The target was nucleoside 2-deoxyribosyltransferase from Falsibacillus albus, or possibly one domain of it, and the binder was a helical miniprotein of 79 residues.

Target sequence: MVRVFIAAPFFSDEQIDRVHRLETALAKNPYVIDIYSARFHQNEQLPFGSHIWRKTTFEQDLKFLRRADVVVTIRDFTGDCMDSGTAFEVGYAYAMQKPIILIEEKDFPPNLMLVESLHAFFKHVEDMATYNFHQMPAIPYEGPMV

Starting binder: RLSAEEMERILEKLLRAYRRLYEEDPNKISVKYGVWMLEQLLAFMRANPGGYREQIRRGFRRLVDQAAGSPAVVREVER

Computed backbone of the complex, before any changes:
């Protein structure tokens, strides 16, 4: 039974829709007991963008990232770049030796640092509904990278 | 290549659209981030006239792409 941290941007309707589909898939998976999705933890009691909001939100997200057993990452690009916040969370997870699952639903080659840090690669968030989080089979990325 | 003046005009148009959406649903997180990010980039551009051209172009592209990924924003801009 595993705790999942979702590392993904949610700055557009498209990105929110993809994160929501991932949340739905994970909720169907019998091995997943907890899902942290930051879009539901935005500290609405604090003034948005204020120093206290930024610090509280940052510390809260990192607290749950440290507690997670696995990080499920969506590479959802804006232009030709990965979201910086997502990249930070992947780097932090790797340093803590947490397995990282990378999902890329678009056809843009991932950066080598994402490829070399991942445990398993998928093209569709829906694959998380049936992924065996108990055995955690490794699924390498076998395509072009940048 | 768009000039700094052209980029600023486009960002201001986007900000007006995001602000109207914010009035309709103040709790939609993508709209809250959109307003905040647009205000930050516009303030930065105005404080640094003629400077940071590549960083500003990257920020501009990011915010335009985020807007294009939100059908509600696209419809609001087109009104």
């Amino acid at each position: 039974m595993v705790r999942v941290f979702i590392a993904a941007p949610f700055f557009s309707d498209e990105q929110i829709d993809r994160v929501h589909r991932l949340e739905t898939a994970l909720a169907k998976n019998p091995y997943v007991i907890d899902i942290y999705s930051a879009r539901f933890h935005q500290n609405e009691q604090l003034p948005f963008g204020s120093h206290i909001w930024r610090k509280t939100t940052f510390e809260q997200d990192l607290k749950f990232l440290r507690r997670a057993d696995v990080v499920v990452t969506i590479r959802d690009f804006t232009g030709d770049c990965m979201d910086s916040g997502t990249a930070f969370e992947v780097g932090y997870a790797y340093a803590m030796q947490k397995p990282i699952i990378l999902i890329e639903e678009k056809d843009f080659p991932p950066n080598l640092m994402l490829v070399e840090s991942l445990h398993a690669f998928f093209k569709h968030v829906e694959d998380m509904a049936t992924y065996n989080f108990h055995q955690m089979p490794a699924i390498p990325y076998e395509g072009p990278m940048v | 290549r768009l000039s700094a003046e052209e980029m600023e005009r486009i960002l201001e148009k986007l900000l007006r659209a995001y602000r109207r959406l914010y009035e309709e649903d103040p709790n939609k997180i993508s709209v809250k981030y959109g307003v905040w990010m647009l205000e930050q980039l516009l303030a930065f551009m105005r404080a640094n006239p003629g400077g940071y051209r590549e960083q500003i172009r990257r920020g501009f592209r990011r915010l335009v792409d985020q807007a294009a990924g939100s059908p509600a924003v696209v419809r609001e801009v087109e009104r």

The target's site combined loop residues (Phe10 to Ser12, Gln42, Glu44, Phe48, Gly49 and Phe77 to Gly79) with helical ones (Asp13, Glu14, Ile16, Arg39, Trp53 and Arg54). Every structure and every statement about binding here came from computational prediction, not measurement. Each round made one binder mutation in the reference, meaning the best design up to that point.

## Round 1: Trp36 to Val

Trp36, on the binder's second helix, lay against the target's Phe48, Gly49, Trp53 and Arg54. With valine there, predicted affinity decreased. Val36 reached only Phe48, and although some contacts formed elsewhere, they probably could not replace the broad surface of the indole.

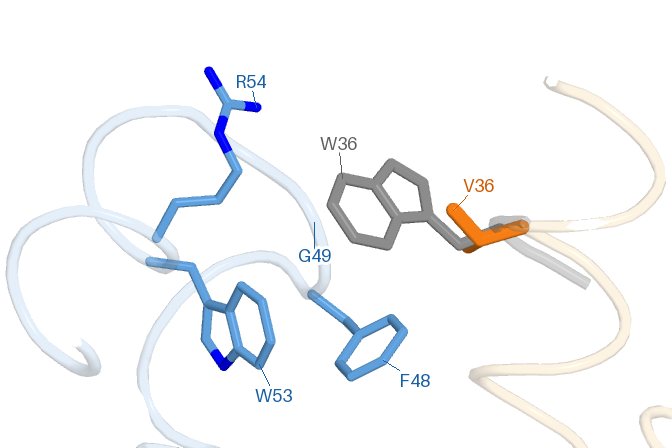
Trp36 to Val beside target Phe48, Gly49, Trp53 and Arg54, with the old side chain gray, the new one orange and the target blue. In every panel, a dashed line is a polar contact in that particular model; some don't hold up in repeat predictions, and the text doesn't count them.

## Round 2: Tyr33 to Ser

A turn away, the binder's Tyr33 packed against the target's Phe11, Phe48 and Trp53 and hydrogen-bonded to Gln42. Serine brought a large decrease in predicted affinity. The variant could not be placed reliably, so its contacts were unknown, but a small polar side chain would presumably leave this aromatic cluster unfilled.

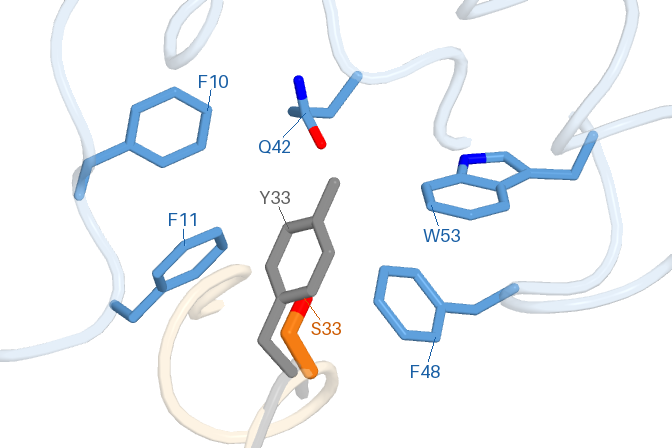
Tyr33 to Ser, overlaid on the earlier design's pose, with target Phe10, Phe11, Gln42, Phe48 and Trp53.

## Round 3: Tyr33 to Met

The same tyrosine, nestled among the target's aromatic rings, was next replaced by methionine. Predicted affinity decreased, though less than with serine. The pose was again uncertain, so I could only infer that a flexible hydrophobic chain was a partial substitute for the ring.

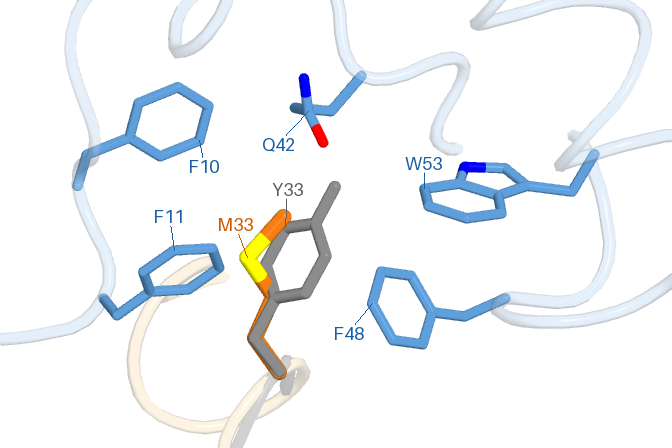
Tyr33 to Met with target Phe10, Phe11, Gln42, Phe48 and Trp53.

## Round 4: Lys28 to His

Lys28, in the loop before the binder's second helix, formed a salt bridge with the target's Asp13. Histidine left predicted affinity essentially unchanged, and the lysine stayed. His28 hydrogen-bonded to the same aspartate, suggesting that a full positive charge was unnecessary.

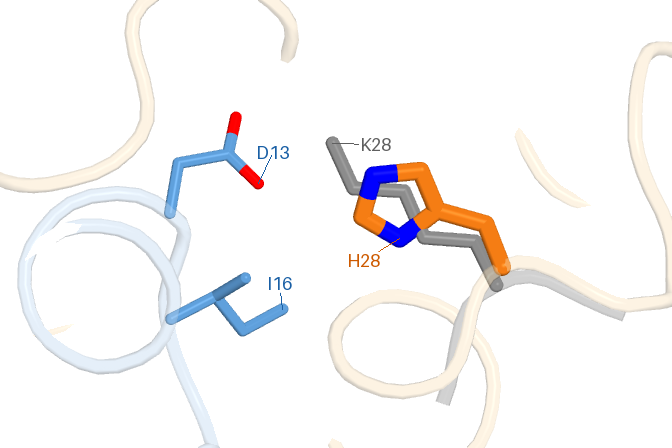
Lys28 to His near target Asp13 and Ile16.

## Round 5: Ala72 to Glu

Ala72, on the binder's fourth helix, only grazed the target's Asp13. Predicted affinity held steady with glutamate, which was not kept. The new carboxylate sat near that of Asp13, but at this edge of the interface solvent may have screened the repulsion.

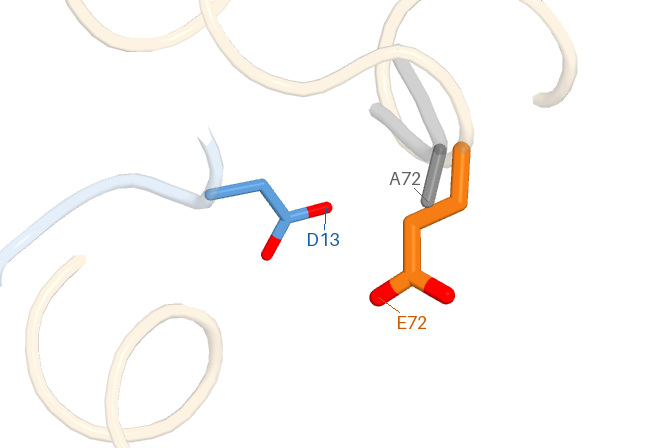
Ala72 to Glu near target Asp13.

## Round 6: Met37 to His

Met37, on the binder's second helix, rested against the target's Phe11. Histidine increased predicted affinity, and this design became the reference. His37 touched the same phenylalanine, perhaps with a better ring-to-ring fit, though the contacts alone did not explain the gain. Elsewhere, the binder's Arg62 picked up the target's Phe77, while salt bridges from binder Arg61 and Arg62 to target Asp80 and Asp83, respectively, disappeared.

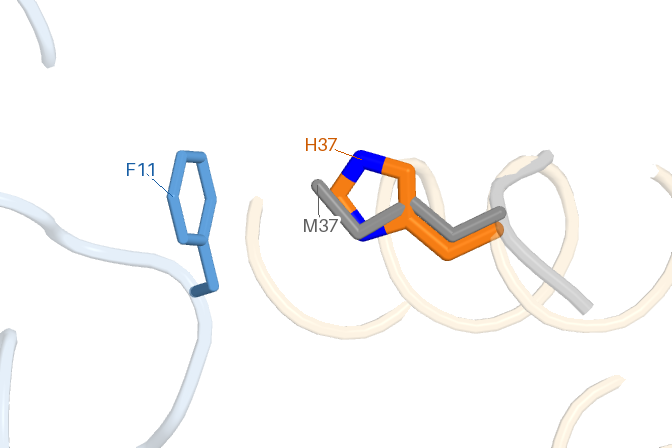
Met37 to His beside target Phe11.

## Round 7: Ile29 to Trp

In the new reference, Ile29 at the start of the binder's second helix touched the target's Phe10, Gln42 and Phe48. Tryptophan decreased predicted affinity. It kept Gln42 and Phe48 and reached Glu44 but lost Phe10, as though the indole were too bulky to settle there. The binder's Arg62 also came away from the target's Thr78.

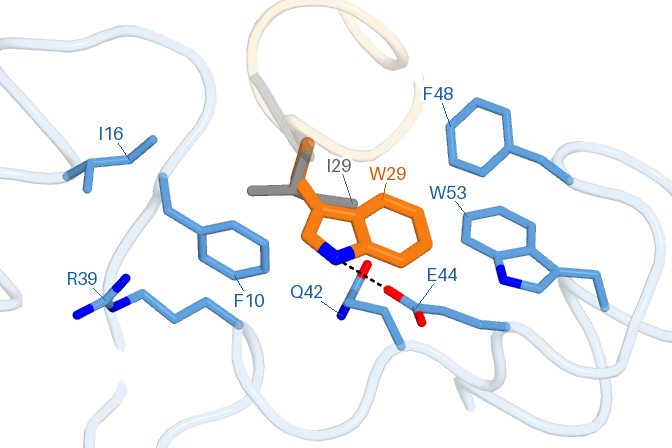
Ile29 to Trp with target Phe10, Ile16, Arg39, Gln42, Glu44, Phe48 and Trp53.

## Round 8: Ser30 to Leu

The binder's neighboring Ser30 sat against the target's Phe11 and Ser12 and hydrogen-bonded to Asp13. Predicted affinity decreased sharply with leucine. Leu30 touched all of these and Ile16 too, but the hydrogen bond was gone, as was the Arg62 contact with target Thr78. Most likely a bulky nonpolar group crowded the spot and covered a carboxylate without offering it a partner.

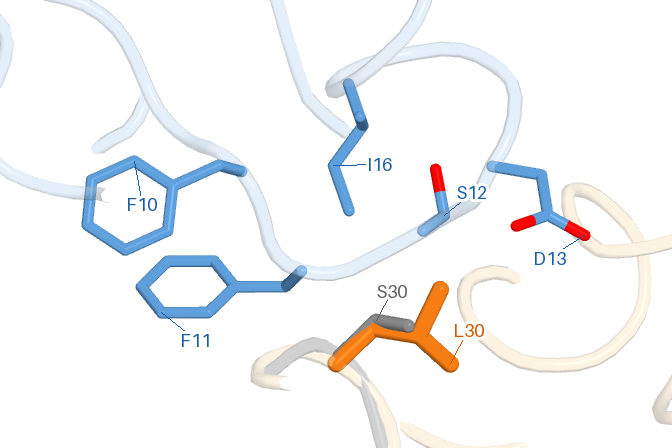
Ser30 to Leu with target Phe10, Phe11, Ser12, Asp13 and Ile16.

## Round 9: Gly69 to Thr

Gly69, at the end of the binder's third helix, made a backbone-to-backbone hydrogen bond with the target's Glu14. Threonine made no appreciable difference to predicted affinity, so glycine remained. Thr69 packed against Glu14 in place of that bond, apparently an even trade alongside small shifts elsewhere.

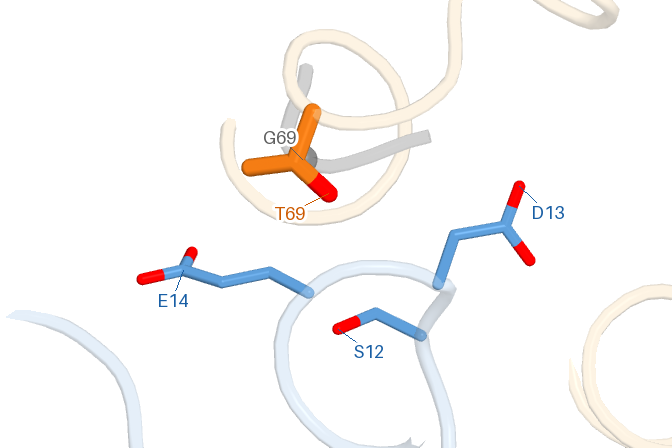
Gly69 to Thr near target Ser12, Asp13 and Glu14.

## Round 10: Tyr33 to Ile

In this reference, the binder's Tyr33 contacted the target's Phe10, Phe11, Phe48 and Trp53. The change to isoleucine decreased predicted affinity. Ile33 held Phe10 and Phe11 but fell short of Phe48 and Trp53, and Arg62 again lost target Thr78. Taken with serine and methionine, this suggested that spanning the cluster took a large aromatic ring.

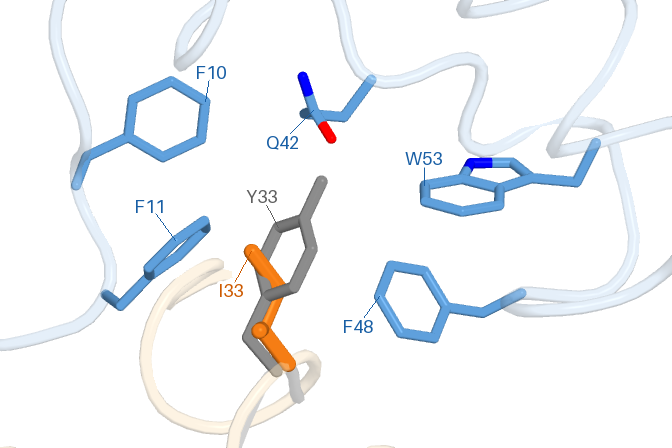
Tyr33 to Ile with target Phe10, Phe11, Gln42, Phe48 and Trp53.

## Round 11: Ile29 to Leu

The binder's Ile29, lying against the target's Phe10, Gln42 and Phe48, was changed to its isomer. Predicted affinity increased, and leucine joined His37 in the reference. Leu29 gave up Phe48 and reached Arg39 while, unlike tryptophan, staying on Phe10. Branching farther from the backbone may have fitted this spot better, and leucine also generally favors helices. The gain came despite losing the backbone bond from binder Gly69 to target Glu14.

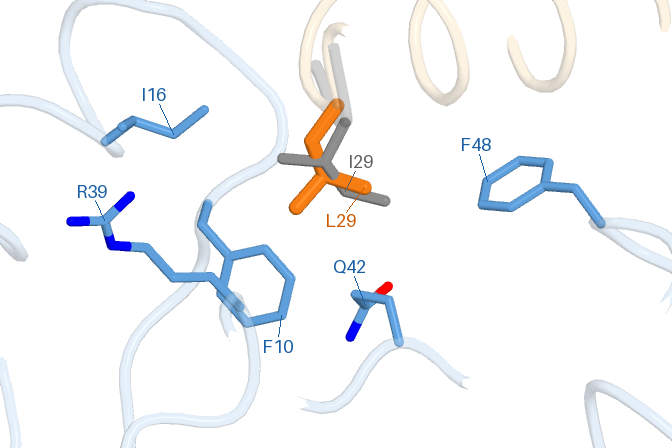
Ile29 to Leu with target Phe10, Ile16, Arg39, Gln42 and Phe48.

## Round 12: Ser70 to Thr

Ser70, in the loop after the binder's third helix, touched and hydrogen-bonded to the target's Asp13. Threonine gave an increase in predicted affinity and was carried forward. Thr70 packed against Asp13 and bonded to its backbone. Nearby, the binder's Gln66 moved from the target's Ser12 to Phe11, bonding to its backbone, and Gly69 gained a backbone bond with Asp13. The added methyl group may have steadied the loop in a shape that suited these bonds.

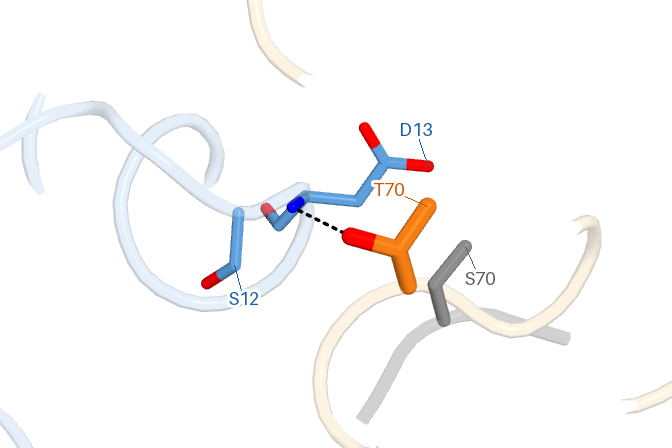
Ser70 to Thr beside target Ser12 and Asp13.

## Round 13: Leu41 to Gln

Leu41, farther along the binder's second helix, had no consistent contact with the target. Predicted affinity was about the same with glutamine, and the reference stood. Gln41 did not engage the target either, which probably explained the indifference.

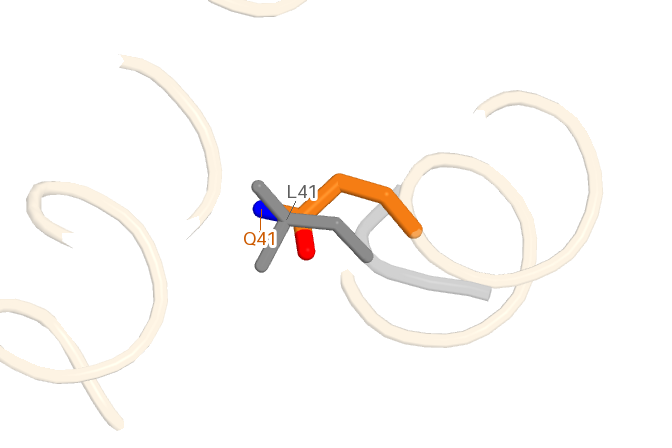
Leu41 to Gln, with no target residue close enough to draw.

## Round 14: Lys28 to Arg

The binder's Lys28, still paired with the target's Asp13, was exchanged for arginine. There was no clear change in predicted affinity, and lysine was retained. Arg28 merely brushed Asp13, so, as histidine had suggested, the salt bridge seemed to contribute little.

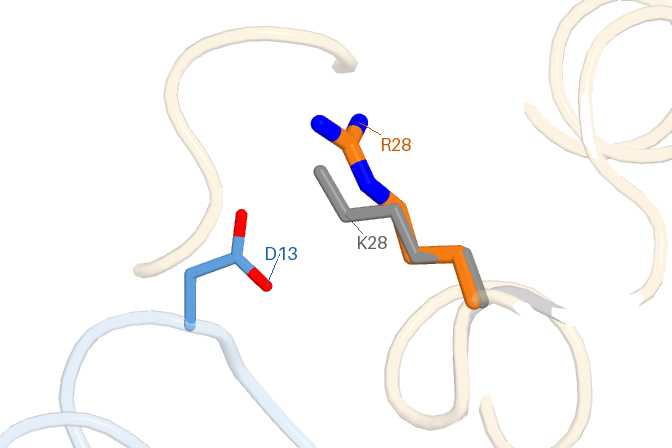
Lys28 to Arg near target Asp13.

## Round 15: Val31 to Ile

Val31, on the binder's second helix, made no lasting contact with the target. Isoleucine left predicted affinity about where it was and was not adopted. Its extra carbon likewise found nothing on the target to touch.

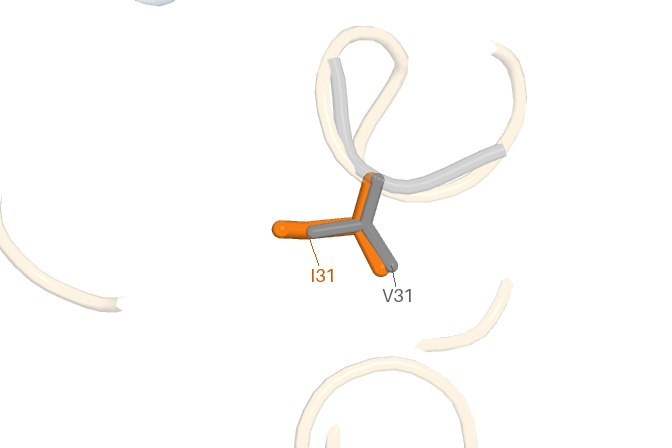
Val31 to Ile, with no target residue near enough to show.

## Round 16: Gly69 to Arg

By now the binder's Gly69 made backbone hydrogen bonds with both Asp13 and Glu14 of the target. With arginine, predicted affinity decreased. Arg69 kept those bonds and added packing and a salt bridge with Glu14, but it also approached the target's Lys106, and binder Arg62 lost target Thr78. Since neutral threonine had been tolerated in an earlier reference, charge repulsion or the longer side chain was a likelier cause than the loss of glycine itself.

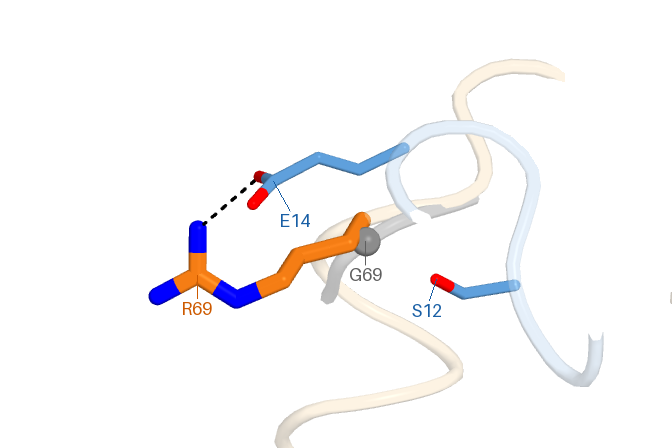
Gly69 to Arg near target Ser12 and Glu14.

## What the target wanted

The best design came from round 12 and carried Met37 to His, Ile29 to Leu and Ser70 to Thr. Its interface was modelled with confidence, and its predicted affinity showed a large increase over the start.

Final binder: RLSAEEMERILEKLLRAYRRLYEEDPNKLSVKYGVWHLEQLLAFMRANPGGYREQIRRGFRRLVDQAAGTPAVVREVER

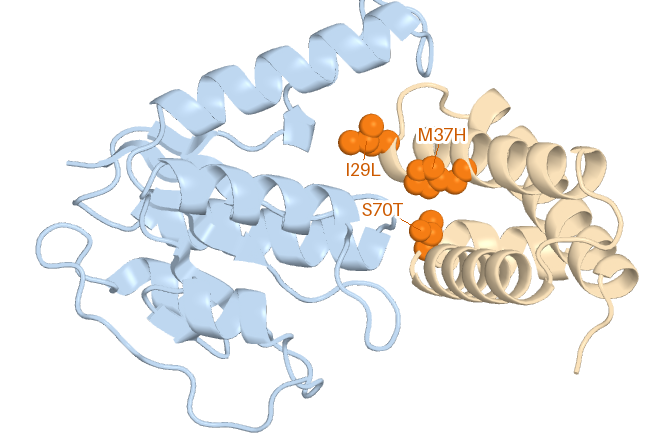
The final complex, with the target pale blue, the binder pale orange and the side chains that differ from the start as orange spheres.

The predictions favored large aromatics on the binder's second helix: Tyr33 among the target's Phe10, Phe11, Phe48 and Trp53, and Trp36 across Phe48, Gly49, Trp53 and Arg54. Beside them, they preferred a medium-sized leucine at 29 against Phe10 and histidine at 37 against Phe11.

Around the target's Asp13 and Glu14, they favored compact hydrogen-bonding residues on the binder: Ser30, Thr70 and the backbone of Gly69, with Gln66 bonding to the backbone of Phe11. Binder Arg62 and Asp65 rested on target Thr78, and the Arg62 contact vanished in several variants predicted to be weaker, though neither residue was tested directly. Binder positions 28, 31, 41 and 72 tolerated the substitutions tried.

The predictions argued against smaller, nonaromatic side chains at 33 or 36, tryptophan at 29, a bulky nonpolar group at 30 and arginine at 69. Extra contacts and salt bridges were poor guides on their own, and shape and hydrogen bonding appeared to matter more.